# Substitutions in a minibinder against the UPF0342 protein BRLA_c008980

The target is the UPF0342 protein BRLA_c008980 from Brevibacillus. Its binding site is mostly helical and is met by a minibinder of 63 residues in three helices.

Target sequence: MNYDKAHELARAIKDSDEYKAFLAAQQNVSADPEASRMLADFRQKQFELQMKQMSGQEVGQADMEQIQKLYETVQLHQEIRKVLEAERVLGQIMEDVNRIIAEPLQVLYGIEN

Starting binder sequence: SNLIVELLGMMNFLVAYRVPADEARETFENFIRRKRRSGEFTERELRFVQRLFAPFAEELARQ

Predicted complex (target, then binder):
């Protein structure tokens, strides 16, 4: 298979305003030790809960309360807000790309013998 | 539900967080068990997705 189109897609993402906004905001957070620690704590809890959800483990009310409290705390920092918003938007872009890529694979389900 | 889209999203997550290969495989196996229990998908569909995941898991193990 020729991968030129996949490289073109990667280039388009890297050149997008959304990617550039994420990179700039992340660099500003990385330059601030307190912001870096706050974001790292939130991301660790976020990672733990996402792993639970993907594996089918129960996410308890205490877990939900903790992530919500951490989220509210990190939202007080402007550069962290920018990082989290850029991540959300990039996540939507990646979901759209996944739907486009998945469509021809789903056709194979329909014709597999 | 779109099983392949969910798989691709999981793979993106496992790469982004640099999840170790053994943990990534366990996460995928739990994902498959959950999808099987739902009754929403045939065994053919589940095996197809397992075949898609296998080379990805091998690549993670090499890193």
């Amino acid at each position: 298979m020729n991968y030129d189109k996949a490289h073109e897609l990667a280039r388009a993402i890297k050149d997008s305003d959304e990617y550039k906004a994420f990179l700039a905001a992340q660099q500003n957070v990385s330059a601030d030790p307190e912001a870096s620690r706050m974001l790292a704590d939130f991301r660790q809890k976020q990672f733990e809960l996402q792993m639970k959800q993907m594996s089918g483990q129960e996410v308890g009310q205490a877990d939900m309360e903790q992530i919500q409290k951490l989220y509210e705390t990190v939202q007080l920092h402007q550069e962290i807000r920018k990082v989290l918003e850029a991540e959300r938007v990039l996540g939507q872009i990646m979901e759209d790309v996944n739907r486009i890529i998945a469509e021809p694979l789903q056709v194979l389900y329909g014709i597999e013998n | 539900s779109n099983l392949i889209v969910e798989l691709l999203g999981m793979m993106n997550f496992l790469v982004a967080y640099r999840v170790p290969a053994d943990e990534a495989r366990e996460t995928f196996e739990n994902f498959i068990r959950r999808k099987r229990r739902s009754g929403e998908f045939t065994e053919r569909e589940l095996r197809f997705v397992q075949r898609l995941f296998a080379p990805f898991a091998e690549e993670l193990a090499r890193q």

One part of the site, around target F47, M51, M54 and S55, faces binder helices 1 and 2. The other, from target M94 to N113, faces helix 3 and the beginning of helix 1.

All structures and binding effects described here come from computational prediction, not from laboratory measurement. Each step makes substitutions in the reference, meaning the best design so far, and is compared with it.

## The edges of the interface

Step 1 changes N to D at position 2 and K to F at position 35. Binder N2, in the opening loop, hydrogen-bonds to target Q106, while K35 in helix 2 has no stable target contact. At first pass, the pair seems neutral for predicted binding, and the starting design remains the reference. The aspartate keeps the hydrogen bond and the phenylalanine finds no partner, which may explain the tie.

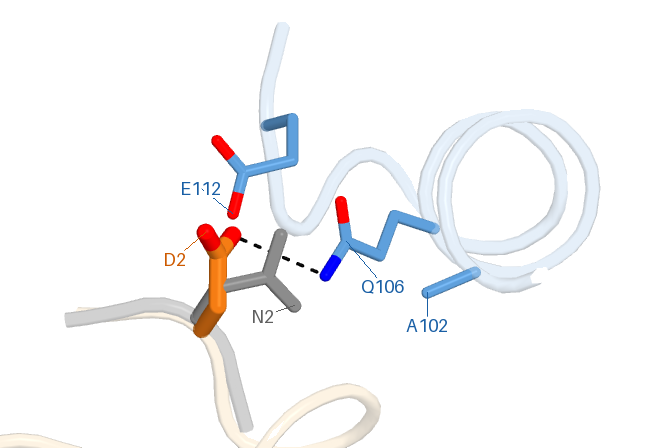
N to D at position 2 near target A102, Q106 and E112, with the old side chain gray, the new one orange and target residues blue. Each close-up shows one of several predicted models, with close polar atoms joined by dashes; a bond that most other predictions lack is treated as absent in the text.

Step 2 changes Y to N at position 17 in helix 1 and E to Q at position 45 in helix 3. The old residues rest against target F47 and Y109, respectively. This binder is expected to bind more avidly than the reference, and both substitutions are carried forward. The same contacts persist, so they do not explain the gain, although removing a negative charge in the region of target E112 might help.

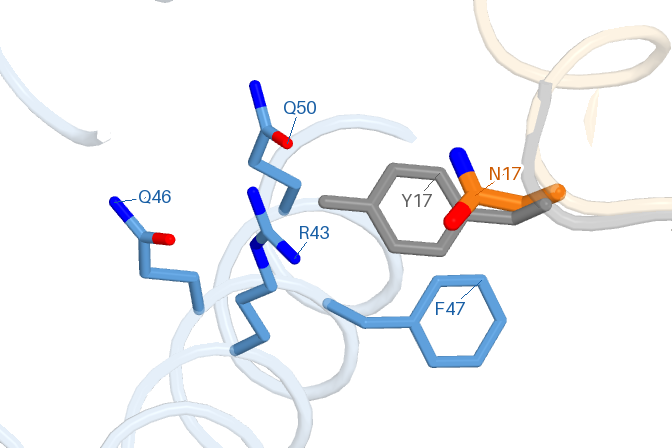
Y to N at position 17, with target R43, Q46, F47 and Q50.

## Around target M51 and M54

Step 3 changes F to I at position 13 and Q to V at position 45. Binder F13, in helix 1, lies against target F47, Q50, M51 and M54, and binder Q45 against target Y109. Under these substitutions, predicted binding is worse, and neither is kept. Valine still meets Y109, but isoleucine reaches only Q50 and M54, suggesting that it is too small to span this hydrophobic patch.

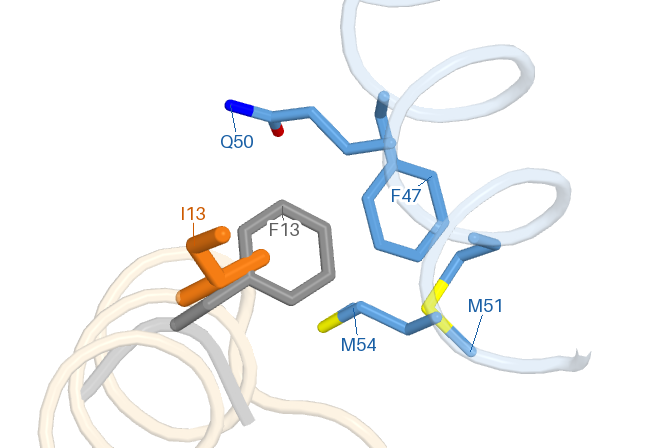
F to I at position 13, with target F47, Q50, M51 and M54.

Step 4 changes L to F at position 14 and N to G at position 30. Binder L14 in helix 1 has no lasting target contact, while N30 in helix 2 touches target S55. Following these substitutions, predicted binding is greatly enhanced, and the variant becomes the reference. The phenylalanine reaches target M51, the glycine only grazes target M54 and S55, and binder T27 now meets S55. The ring may add hydrophobic packing while glycine lets helix 2 settle closer, but their contributions cannot be separated.

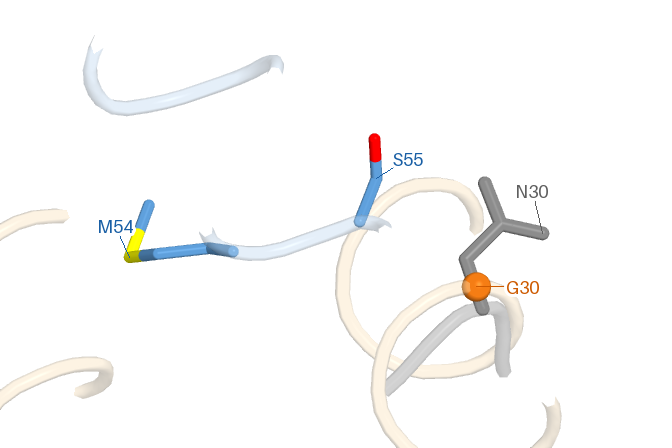
N to G at position 30, with target M54 and S55.

## Target Y109 and the far end of binder helix 2

Step 5 changes L to Y at position 3 in helix 1 and F to L at position 31 in helix 2. Binder L3 only brushes target Y109, as binder F31 does target M54 and S55. The binder bearing this pair is predicted to stick far worse than the reference and is set aside. The tyrosine has no stable partner, the leucine remains marginal, and binder I4 loses target Y109. Such modest changes hardly explain the drop, so packing within the binder may be involved.

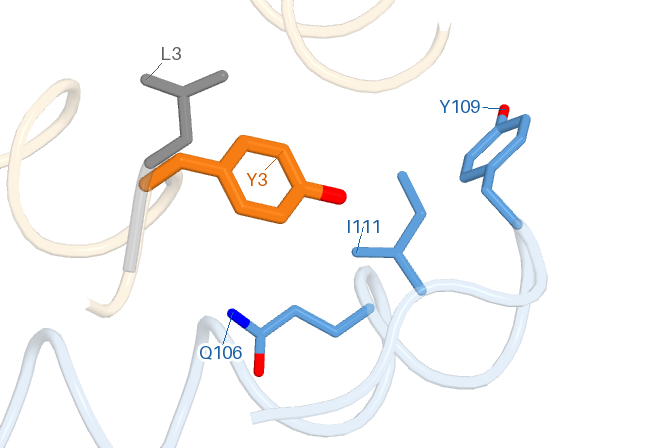
L to Y at position 3, with target Q106, Y109 and I111.

Step 6 changes R to P at position 37 and F to Y at position 48. Binder R37 in helix 2 skims target G56, and F48 in helix 3 sits against target L108, Y109 and E112. On a first reading, the pair seems to hurt predicted binding severely, and it is dropped. The tyrosine hydrogen-bonds to the backbone of target L105 but gives up L108 and E112, and the proline has no lasting contact. Proline may distort its helix, and the added hydroxyl may suit this largely nonpolar surface poorly.

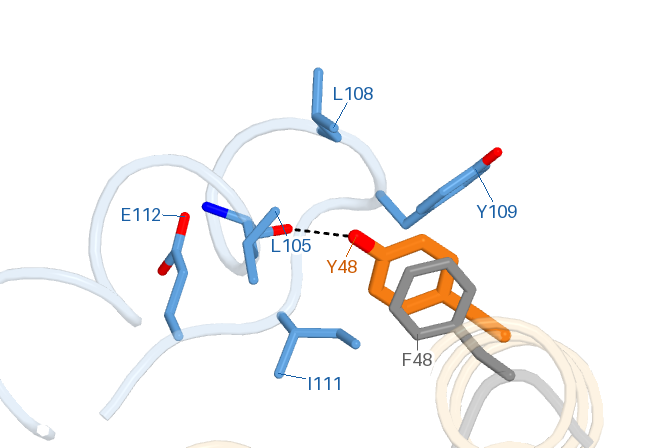
F to Y at position 48, with target L105, L108, Y109 and E112.

Step 7 changes N to D at position 2 and R to S at position 34. Binder N2 hydrogen-bonds to target Q106, while R34 in helix 2 bonds to the backbone of target Q53 and M54 and touches G56. By prediction, this binder should bind more avidly than the reference, which it replaces. The aspartate forms a salt bridge with target R99, and the serine scarcely reaches G56. The charge pair may outweigh the lost hydrogen bonds, but the same aspartate was part of a tie in step 1, so the credit is uncertain.

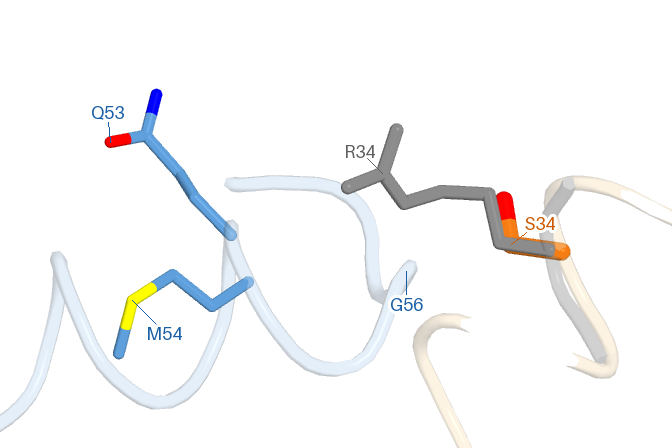
R to S at position 34, with target Q53, M54 and G56.

## The target helix from F47 to S55

Step 8 changes D to E at position 2 and F to T at position 13. Binder D2 pairs with target R99, and binder F13 covers target F47, Q50, M51 and M54. Under these substitutions, modelled binding is worse, and the reference stands. Glutamate preserves the salt bridge, while threonine hydrogen-bonds to Q50 but loses F47 and M51. As in step 3, the missing ring is the likely cost.

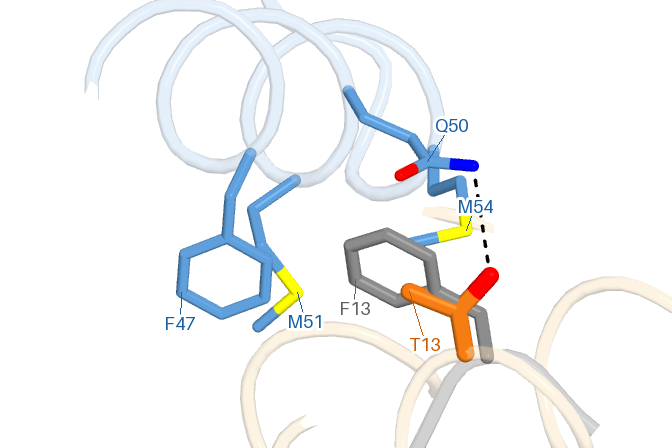
F to T at position 13, with target F47, Q50, M51 and M54.

Step 9 changes N to H at position 17 and R to D at position 51. Binder N17 touches target F47, and binder R51 in helix 3 forms a salt bridge with target E112. Following these substitutions, predicted binding is essentially unaltered, so the reference is retained. Histidine still meets F47, whereas aspartate loses the salt bridge. That bridge may contribute little, unless the histidine offsets its loss.

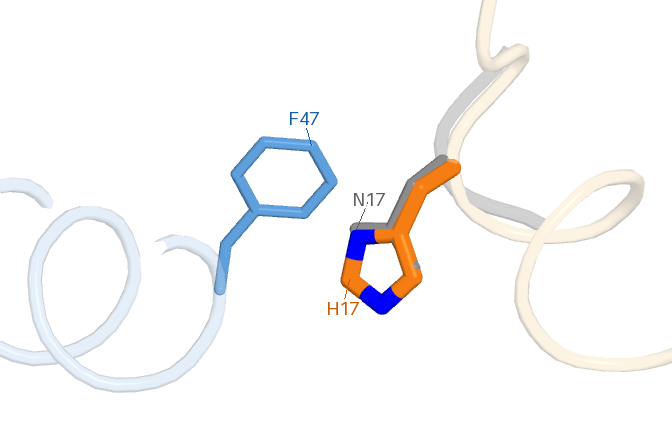
N to H at position 17, with target F47.

Step 10 changes T to Y at position 27 and G to A at position 30, both in helix 2. Binder T27 lies against target M51, M54 and S55, and binder G30 grazes target S55 and G56. The binder bearing them is expected to stick far worse than the reference and is not kept. Tyrosine retains only M51, alanine presses on S55, and binder V19 and E23 both lose target M51. The added bulk probably pushes helix 2 away.

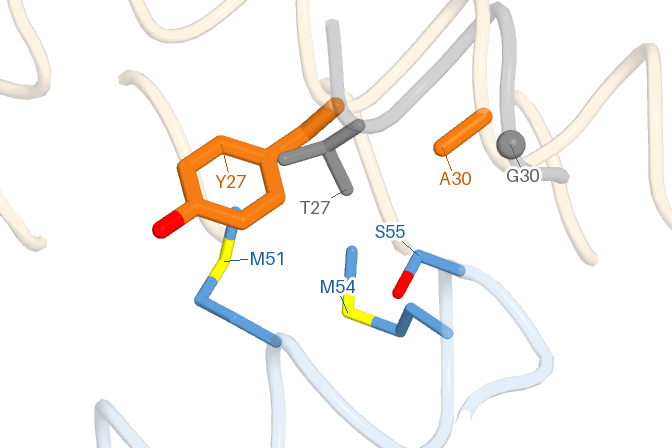
T to Y at position 27 and G to A at position 30, with target M51, M54 and S55.

## Around target N98, A102 and S55

Step 11 changes V to L at position 5 and F to R at position 31. Binder V5 in helix 1 touches target R99, while binder F31 lightly meets target M54 and S55. At first pass, the pair seems to harm computed binding greatly, and it is discarded. Leucine adds target N98, and arginine contacts M54 while its backbone bonds to that of S55. However, binder I4 loses target A102 and binder L8 loses target N98 and I101, suggesting that helix 1 is displaced.

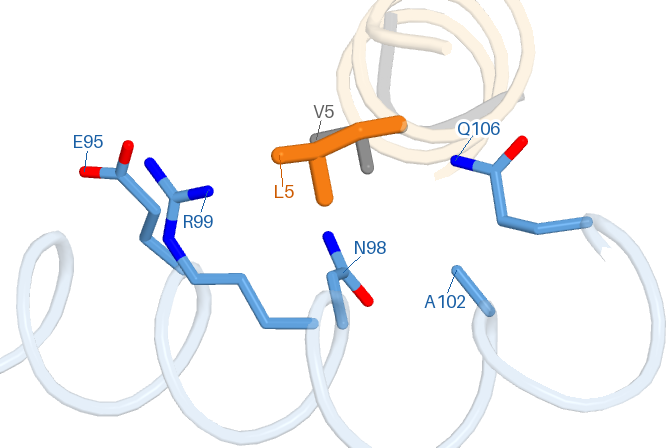
V to L at position 5, with target N98, R99 and A102.

Step 12 changes I to V at position 4 and F to L at position 31. Binder I4 in helix 1 nestles among target A102, L105, Q106 and Y109, whereas binder F31 is peripheral to target M54 and S55. This binder is predicted to bind less avidly than the reference, which stays. Valine keeps the same partners and leucine gains a backbone hydrogen bond with S55, but binder L8 loses target I101. Either smaller side chain could loosen the packing.

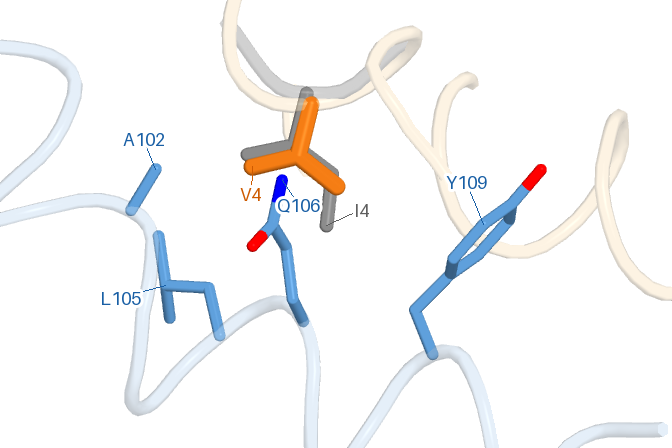
I to V at position 4, with target A102, L105, Q106 and Y109.

Step 13 changes G to D at position 9 in helix 1 and G to N at position 30. The first glycine just reaches target N98, and the second target S55 and G56. Under these substitutions, computed binding is worse, and neither is retained. Aspartate hydrogen-bonds to N98 and asparagine rests on S55, but binder V5 loses target R99, and binder F14 and V19 lose target M51. The new side chains may hold the surfaces apart.

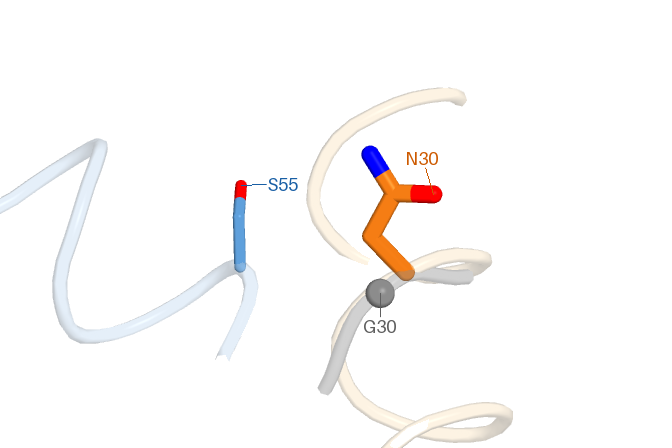
G to N at position 30, with target S55.

## Hydrophobic packing across the site

Step 14 changes E to D at position 23 and F to V at position 31, both in helix 2. Binder E23 leans on target M51, and binder F31 skims target M54 and S55. Following these substitutions, predicted binding is sharply reduced, and the reference holds. Valine contacts M54, but the shorter aspartate hardly reaches M51. Binder F14 loses both target methionines and binder V19 loses M51, which points to a wider disturbance of this patch.

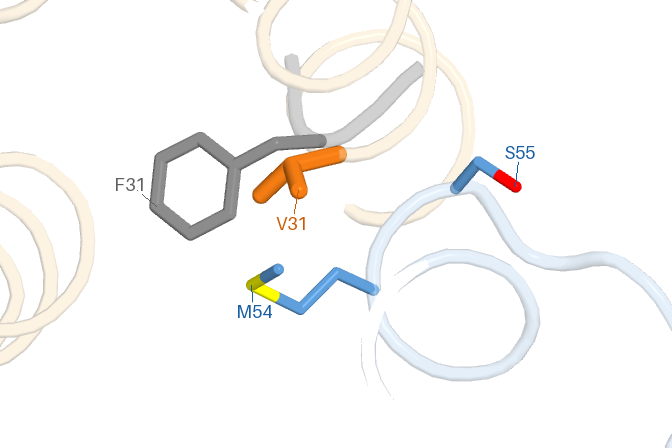
F to V at position 31, with target M54 and S55.

Step 15 changes L to S at position 8 and Q to Y at position 45. Binder L8 in helix 1 covers target N98, I101 and A102, while binder Q45 touches target Y109 and hydrogen-bonds to target N113. The binder bearing this pair is modelled as sticking far worse than the reference and is dropped. Serine keeps only N98, and tyrosine only Y109. Lost hydrophobic burial is a plausible cause, though the missing hydrogen bond may also matter.

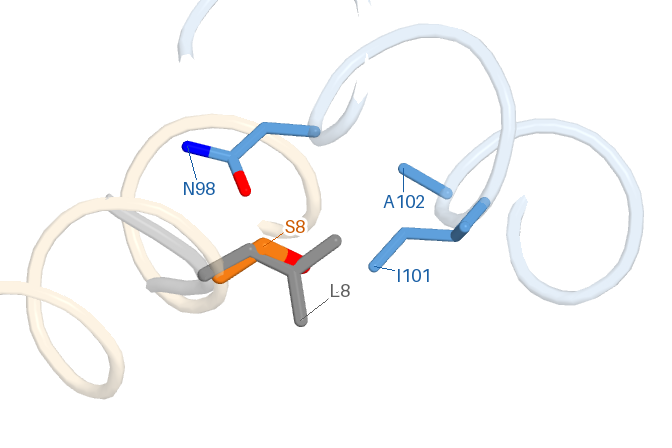
L to S at position 8, with target N98, I101 and A102.

Step 16 changes S to N at position 1 and F to T at position 31. Binder S1, at the chain's tip, has no consistent partner, and binder F31 brushes target M54 and S55. On a first reading, the pair seems very damaging to predicted binding, and it is not kept. The asparagine's backbone hydrogen-bonds to target Q106, and threonine bonds to the backbone of M54. These gains do not explain the result, but the lost ring may support the binder's own fold.

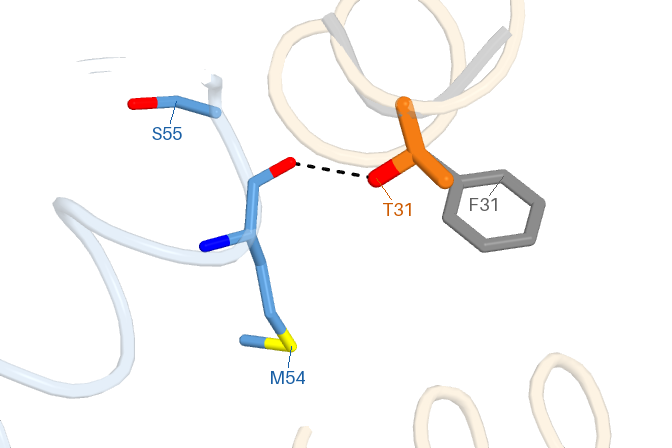
F to T at position 31, with target M54 and S55.

Step 17 changes F to Q at both positions 31 and 48. Binder F31 grazes target M54 and S55, and binder F48 lies against target L108, Y109 and E112. This binder is expected to bind less avidly than the reference and is set aside. Binder Q31 meets M54, but binder Q48 retains only Y109, and the salt bridge from binder R51 to target E112 disappears. Flexible polar side chains probably replace aromatic packing poorly.

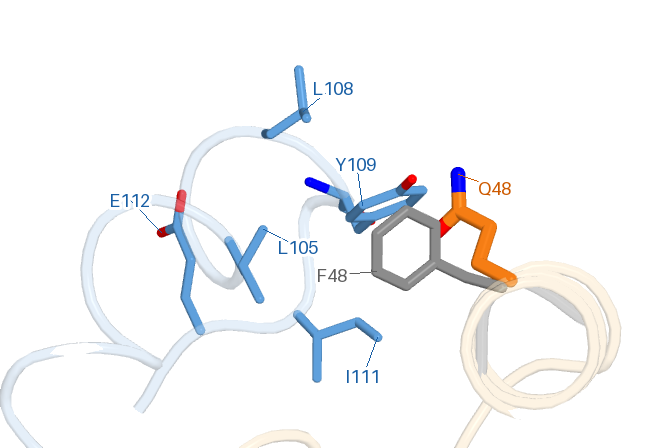
F to Q at position 48, with target L108, Y109 and E112.

Step 18 changes N to W at position 17 and G to Q at position 30. Binder N17 touches target F47, and binder G30 lies at the fringe of target S55 and G56. Under these substitutions, predicted binding is worse, and the reference remains. Tryptophan reaches target R43 as well as F47, glutamine sits against S55, and binder V19 loses target M51. That loss also accompanies alanine and asparagine at position 30, suggesting crowding there.

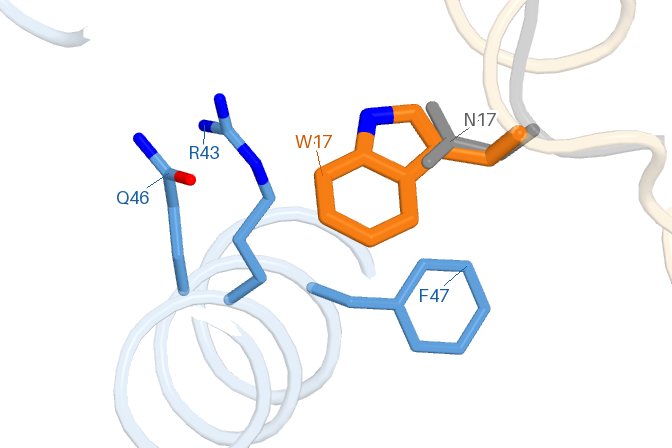
N to W at position 17, with target R43, Q46 and F47.

## The whole interface

The best design overall is the variant from step 7: SDLIVELLGMMNFFVANRVPADEARETFEGFIRSKRRSGEFTERQLRFVQRLFAPFAEELARQ

It carries N to D at position 2, L to F at 14, Y to N at 17, N to G at 30, R to S at 34 and E to Q at 45. Its predicted binding is far better than that of the start, and its interface is modelled with confidence.

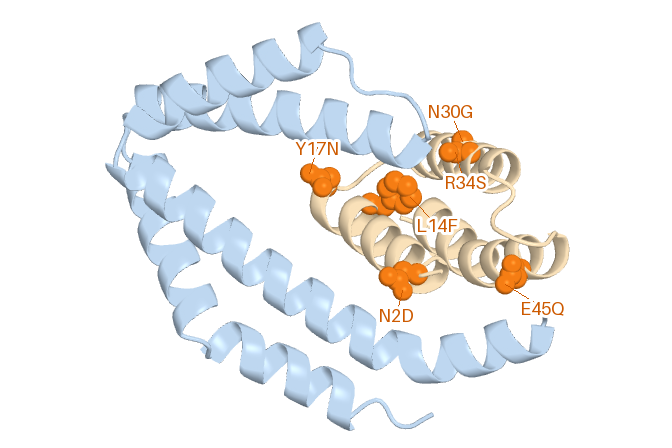
The final complex, with the target pale blue, the binder pale orange and side chains that differ from the start as orange spheres.

Because the substitutions come in pairs, preferences at single positions are inferences. The predictions favor hydrophobic coverage of both parts of the site. Phenylalanines at binder positions 13 and 14 together cover target F47, M51 and M54, with a compact T27 and G30 on the binder leaving room for target S55. Binder I4, L8 and F48 supply large nonpolar side chains for the target helix from N98 to E112. Phenylalanine is also favored at position 31 despite its slight target contact, since every variant replacing it fares worse.

At the edges, the predictions accept polar binder residues such as D2, N17, S34 and Q45. They disfavor added bulk at positions 27 and 30, smaller or more polar side chains at 4, 8, 13, 31 and 48, and possibly proline in helix 2. Above all, they favor preserving hydrophobic packing over trading it for an extra hydrogen bond.